The target is immunity protein Imm1 from Actinoplanes.

Target sequence: MSAHEIYDLVDGIALVIAGWDPGHGSYYVHIYEDGDAWPCPSIELGDDATPITEPEWVLDILDGYATAPEGFVETLRADAEKEGVSDMQAMLAVAQPLSAAYQLSETEVPF

Starting minibinder, 82 residues: SMSEEEFELRVEQLKYWAGRRVEETGRGNEEEADRAYLRYAALMAELYVAAASDPETREALRDVERDLLKEIARAQRELKRQ

Predicted structure:
Amino acid sequence: MSAHEIYDLVDGIALVIAGWDPGHGSYYVHIYEDGDAWPCPSIELGDDATPITEPEWVLDILDGYATAPEGFVETLRADAEKEGVSDMQAMLAVAQPLSAAYQLSETEVPF
Amino acid sequence: SMSEEEFELRVEQLKYWAGRRVEETGRGNEEEADRAYLRYAALMAELYVAAASDPETREALRDVERDLLKEIARAQRELKRQ
Repeated sequence: MSAHEIYDLVDGIALVIAGWDPGHGSYYVHIYEDGDAWPCPSIELGDDATPITEPEWVLDILDGYATAPEGFVETLRADAEKEGVSDMQAMLAVAQPLSAAYQLSETEVPF
Repeated sequence: SMSEEEFELRVEQLKYWAGRRVEETGRGNEEEADRAYLRYAALMAELYVAAASDPETREALRDVERDLLKEIARAQRELKRQ
């Protein structure tokens, strides 16, 4: 799991962390406002109900809250390529009927 | 294949259940939040199937997903302020 703190924050924003979560097979974004207590952010995206599958979407989510450093999309993409999806999450994705079937159709290769 | 009208209807239902999940989570109603998520997941699965065979639907769905994440972020923030 990668974690990158973003330091260039809009007034009223106390902490921003973004990265890749191999446990969910998703990028994530956590945004704490002034007065939020750890670990309860005001914005929490990247779990099963709010999947972030494109690193560019992280920048779109941050818009209005923080400014990511130059090359952040490339950093996030490299994190996902390096860490991948955990074995448990890969098993759960295969068990999900339609999205797993959509990807699995590309794995049948005859020899 | 999914008509434009069918796609738009499912997107509106998707937004409704995503909002219900955020609302019920904020109230501490985990069972209701889980039920809202299951309805959301079923709609998303239908949209992914439609997107698999139609590039226009795939691109429209990507725009919906991106915009939905931003809407969920705003809803989470608003509910915490209440």

All structures and binding effects here are computed predictions, with no experimental measurements behind them.

The first candidate makes two substitutions in the starting binder, T25V in helix 1 and R35E in helix 2. Neither original residue keeps a steady contact with the target. The pair is predicted to be helpful. The new side chains also stay off the interface, and although binder L69 picks up target P51, the contacts don't really explain the gain. Both substitutions go into the template, the best design so far, on which each new candidate is built.

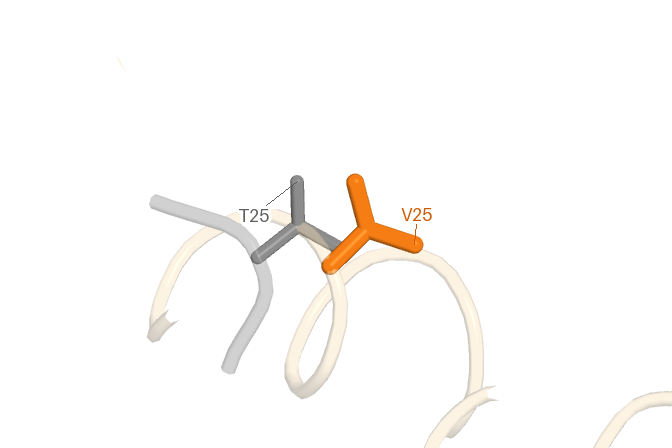
T25V, with the old side chain gray and the new one orange; target residues, blue in close-ups, are too distant to appear here. Each close-up shows one of several predicted models, with close polar atoms joined by dashes; the description keeps to bonds found in a majority of the models.

Next, Y37D in helix 2 is paired with R66Q in helix 3. The tyrosine lies against target D48 and A49, and the arginine against target W57. This candidate is predicted to bind much worse. Q66 keeps the W57 contact and hydrogen-bonds to target D60, but D37 only grazes A49. Losing the ring and putting a carboxylate near an acidic loop is a plausible cause, though the two effects aren't separated.

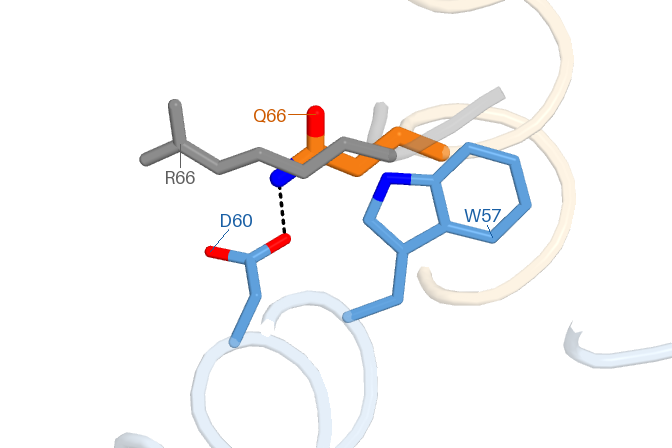
R66Q beside target W57 and D60.

R62L replaces a helix 3 arginine that touches target W57 and forms a salt bridge with target E54. The change is predicted to be harmless, with no gain to carry forward. Leucine still reaches W57, and binder A42 and L43 now meet target A100 and L104, so the salt bridge seems either dispensable or compensated.

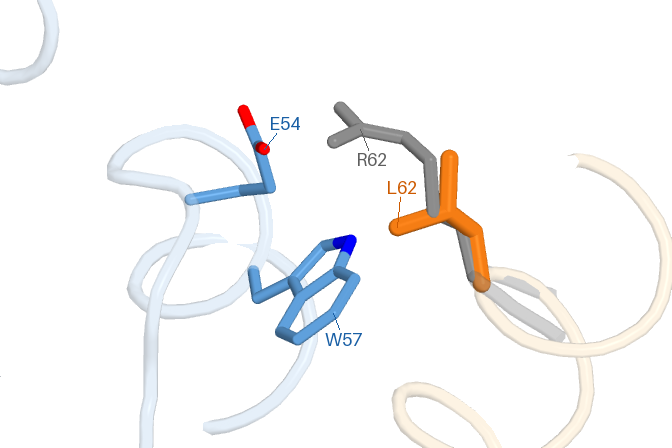
R62L with target E54 and W57.

Two arginines change together in R21H and R77Y. Binder R21, in helix 1, pairs with target D47 and rests on A49, while R77, in helix 3, pairs with target E33 and rests on Y65. The combination is predicted to be very harmful. H21 hardly reaches A49, and Y77 sits against target E33, I43 and Y65. Both salt bridges are gone, which probably contributes, but this candidate can't divide the blame.

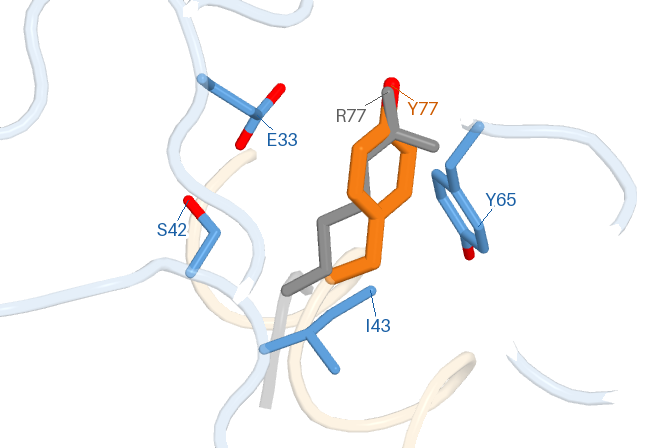
R77Y among target E33, S42, I43 and Y65.

K70R and A73V both fall in helix 3, where the lysine brushes target D60 and the alanine sits against target I43. Predicted binding is far worse, and the binder can no longer be placed on the target with confidence. One suspicion is that valine's branched side chain needs more room than the alanine site offers, though K70R could contribute.

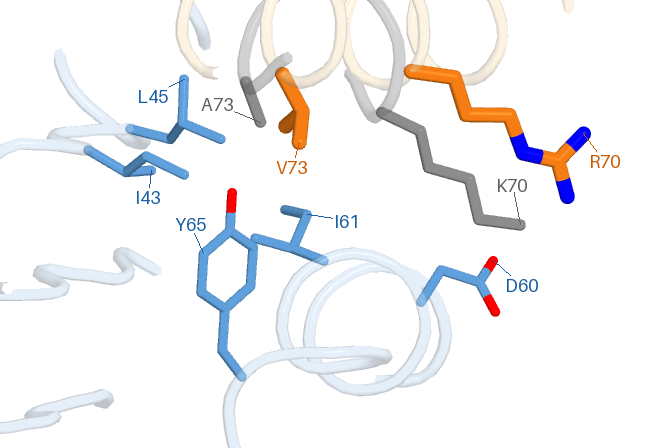
A73V and K70R with target I43, L45, D60, I61 and Y65.

R21N changes only the arginine that contacts target D47 and A49. It is predicted to bind worse than the template. Asparagine makes no salt bridge and scarcely touches A49, so either the missing charge or the shorter reach could be responsible.

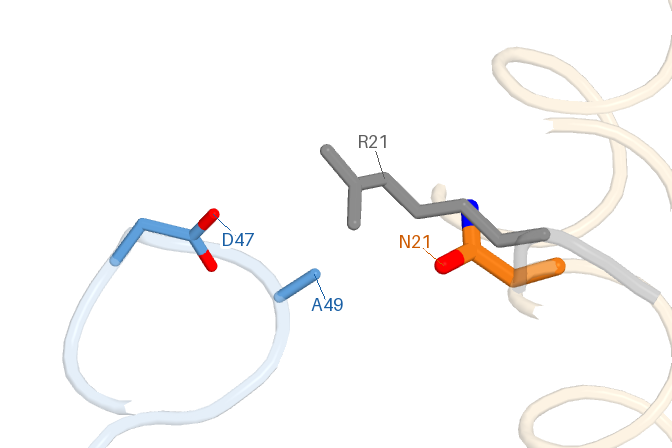
R21N near target D47 and A49.

R21M puts methionine in place of that same arginine, with its bridge to target D47 and its packing against A49. Predicted binding is essentially unchanged, and the template keeps R21. Methionine loses the bridge but preserves the packing, while binder R39 and Y40 gain hydrogen bonds to the target backbone at E108 and A49. Set beside asparagine, this suggests that reaching A49 matters more than carrying a charge.

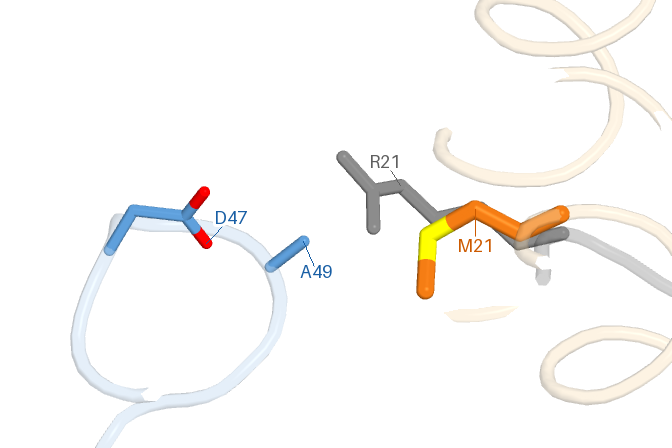
R21M near target D47 and A49.

L69K alters a helix 3 leucine nestled among target T50, P51, I52, W57 and I61. The substitution is predicted to be severely harmful, leaving no reliable bound arrangement. The likely problem is burial: lysine's charged tip would have to shed water in a largely hydrophobic pocket that offers little in return.

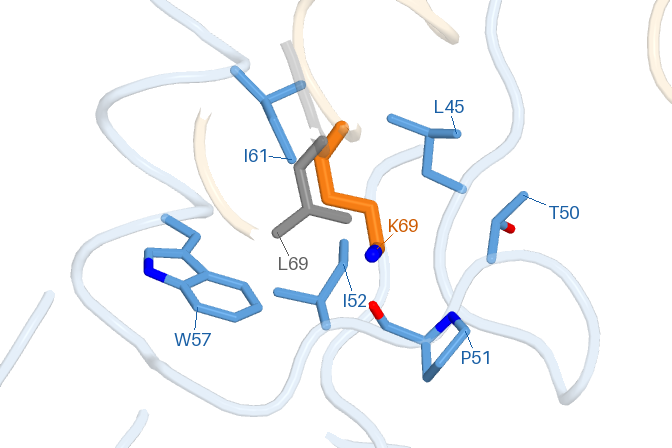
L69K surrounded by target L45, T50, P51, I52, W57 and I61.

With A73I, the small binder side chain against target I43 becomes isoleucine. The candidate is predicted to bind far worse, again without a trustworthy complex to inspect. Since K70 is untouched, a substitution at 73 is enough to do this. It fits the earlier valine result and suggests that the helix lies too close to the target for a branched side chain here.

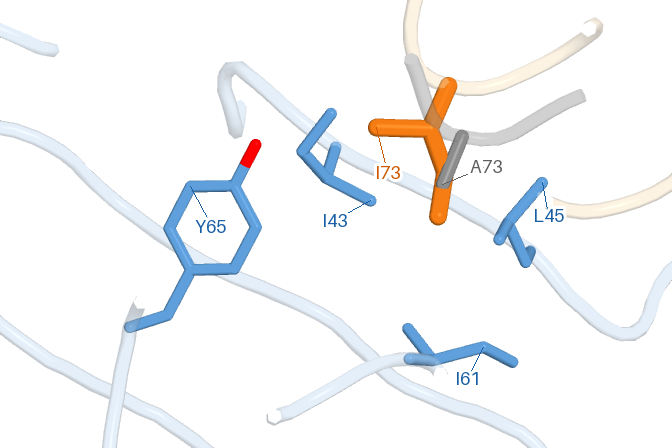
A73I facing target I43, L45, I61 and Y65.

Near the end of helix 3, K80R swaps one positive residue for another. The lysine forms a salt bridge with target D36, hydrogen-bonds to the backbone of C40 and touches S42. The swap is predicted to be harmless, but isn't adopted. Arginine reproduces those interactions and adds packing against C40, so either long, basic side chain appears to serve.

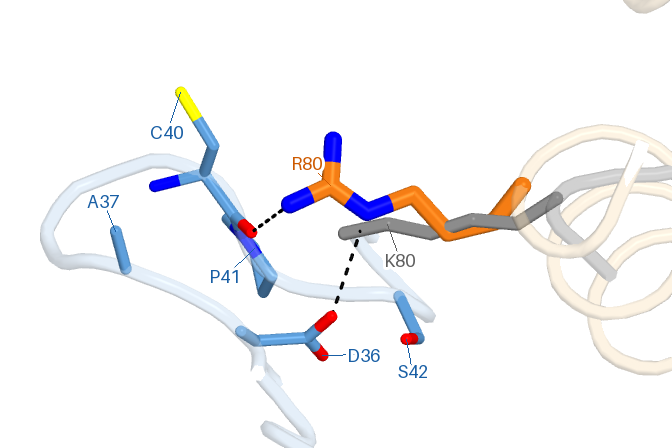
K80R with target D36, C40, P41 and S42.

R77Y now comes alone, replacing the arginine that pairs with target E33 and leans on Y65. It is predicted to be harmful, though less so than it was with R21H. Tyrosine hydrogen-bonds to E33 and touches target I43 and Y65, but the salt bridge is lost, as is binder K80's hydrogen bond to target C40. A neutral ring seems an incomplete replacement for positive charge here.

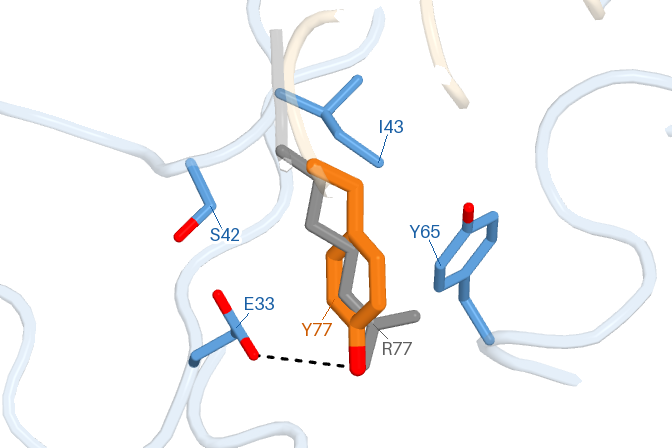
R77Y alone, with target E33, S42, I43 and Y65.

In helix 2, Y40F is combined with A41L. The tyrosine rests on target A49, and the alanine has no lasting contact. Together they are predicted to make binding worse. F40 only skims A49, while L41 reaches target A100. That added hydrophobic contact apparently isn't enough to offset whatever the pair disturbs.

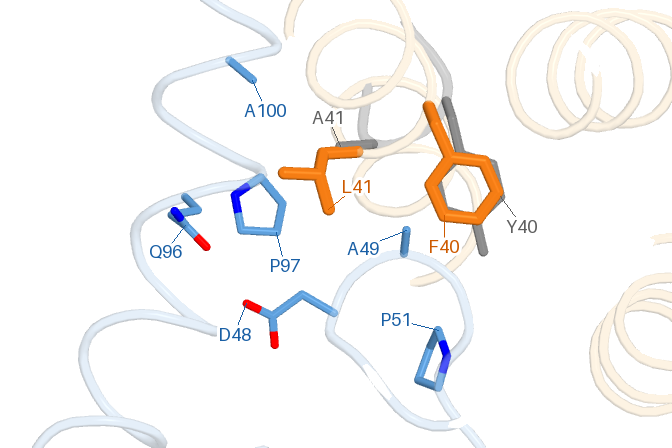
A41L and Y40F with target D48, A49, P51, Q96, P97 and A100.

Y40F by itself removes just the hydroxyl from the ring against target A49. This is predicted to be harmless, and the template stays as it is. The A49 contact fades just as it did in the pair, which points to A41L, alone or in combination, as the source of that penalty. Perhaps its bulk shifts how helix 2 sits.

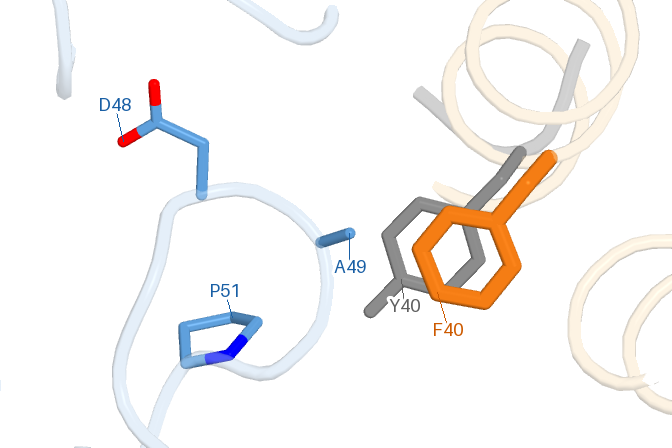
Y40F beside target D48, A49 and P51.

Another helix 2 candidate carries Y37N and A42W. Binder Y37 covers target D48 and A49, while A42 makes glancing contact with target L104. The result is predicted to bind worse. N37 holds A49 but loses D48, and W42 meets target A101. Both candidates that remove the Y37 ring suffer, hinting that its broad face is useful, although each has a second substitution.

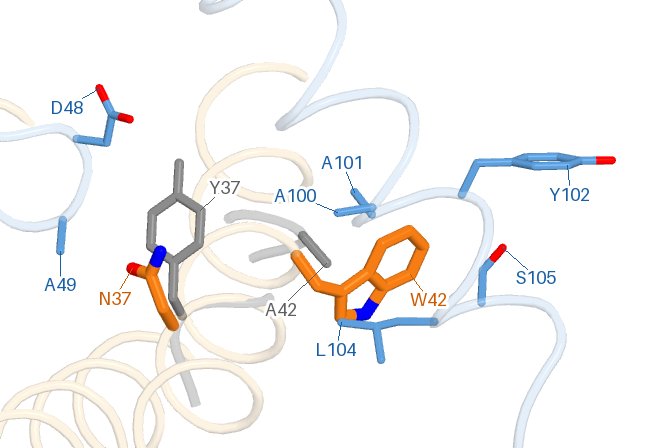
A42W and Y37N with target D48, A49, A100, A101 and L104.

E65G takes the side chain off a helix 3 glutamate lying against target W57. Binding is predicted to be much worse. Glycine has almost no contact with the tryptophan, and binder R77 loses its packing against target Y65. Glycine also tends to destabilize helices, so both lost packing and a looser helix 3 may be involved.

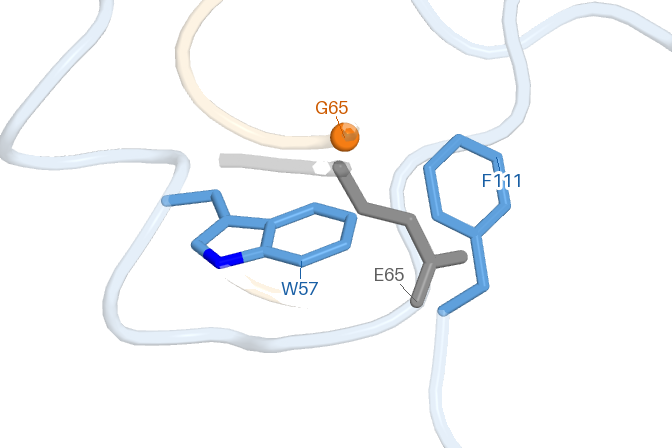
E65G with target W57 and F111.

E65Q instead turns that glutamate against target W57 into its neutral amide. The substitution is predicted to be helpful and joins the template. Glutamine keeps the W57 contact, and binder L69 gains one with target L45, though that also appears in some poorer candidates. A reading consistent with glycine is that this position needs a side chain for packing and helix stability, and does better without a negative charge near an acidic surface.

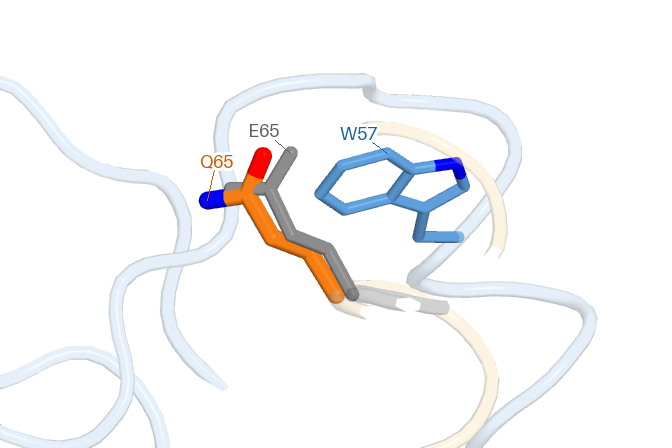
E65Q against target W57.

On the updated template, V49A in helix 2 and L79A in helix 3 trim two residues with no persistent target contact. The pair is predicted to be harmless, but brings no advantage and isn't kept. Neither alanine engages the target. Binder K70 settles against target D60, and binder R21 loses its bridge to target D47, another hint that this bridge is optional.

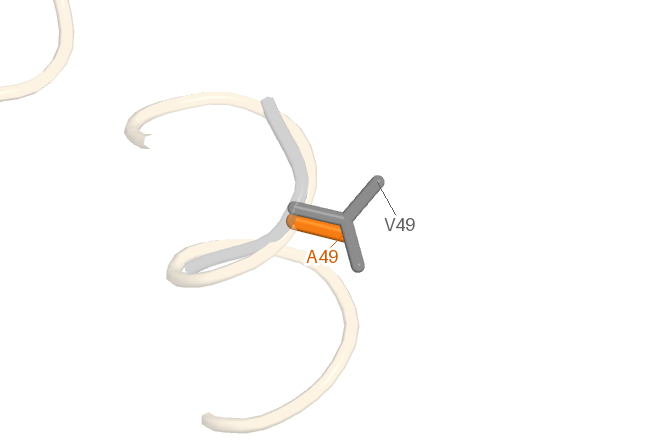
V49A, with no target residue near enough to draw.

The best design overall carries T25V, R35E and E65Q. It is predicted to bind better than the starting binder, with a confidently modelled interface.

Final sequence: SMSEEEFELRVEQLKYWAGRRVEEVGRGNEEEADEAYLRYAALMAELYVAAASDPETREALRDVQRDLLKEIARAQRELKRQ

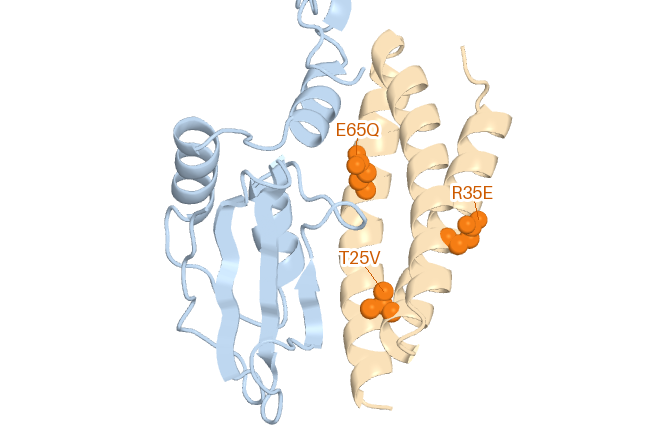
The whole final complex, with the target pale blue, the binder pale orange and the side chains from T25V, R35E and E65Q as orange spheres.

The predictions favor an interface carried mainly by binder helix 3. At its center, hydrophobic L69 fills the patch formed by target L45, T50, I52, W57 and I61, with binder I72 alongside. Position 73 does best as a small alanine against target I43, and position 65 as a neutral glutamine against target W57. Toward the helix end, positive side chains suit the acidic surface: arginine at 77 for target E33, and lysine or arginine at 80 for target D36. From the other helices, the target loop around A49 appears to want a long side chain at binder 21, arginine or methionine, and probably the tyrosine ring at 37.

The same predictions argue against lysine at binder 69, branched bulk at 73, glycine at 65, a short polar residue at 21 and tyrosine at 77, and more tentatively against leucine at 41. The salt bridges from binder 21 and 62 look negotiable, provided the replacement still packs against the target.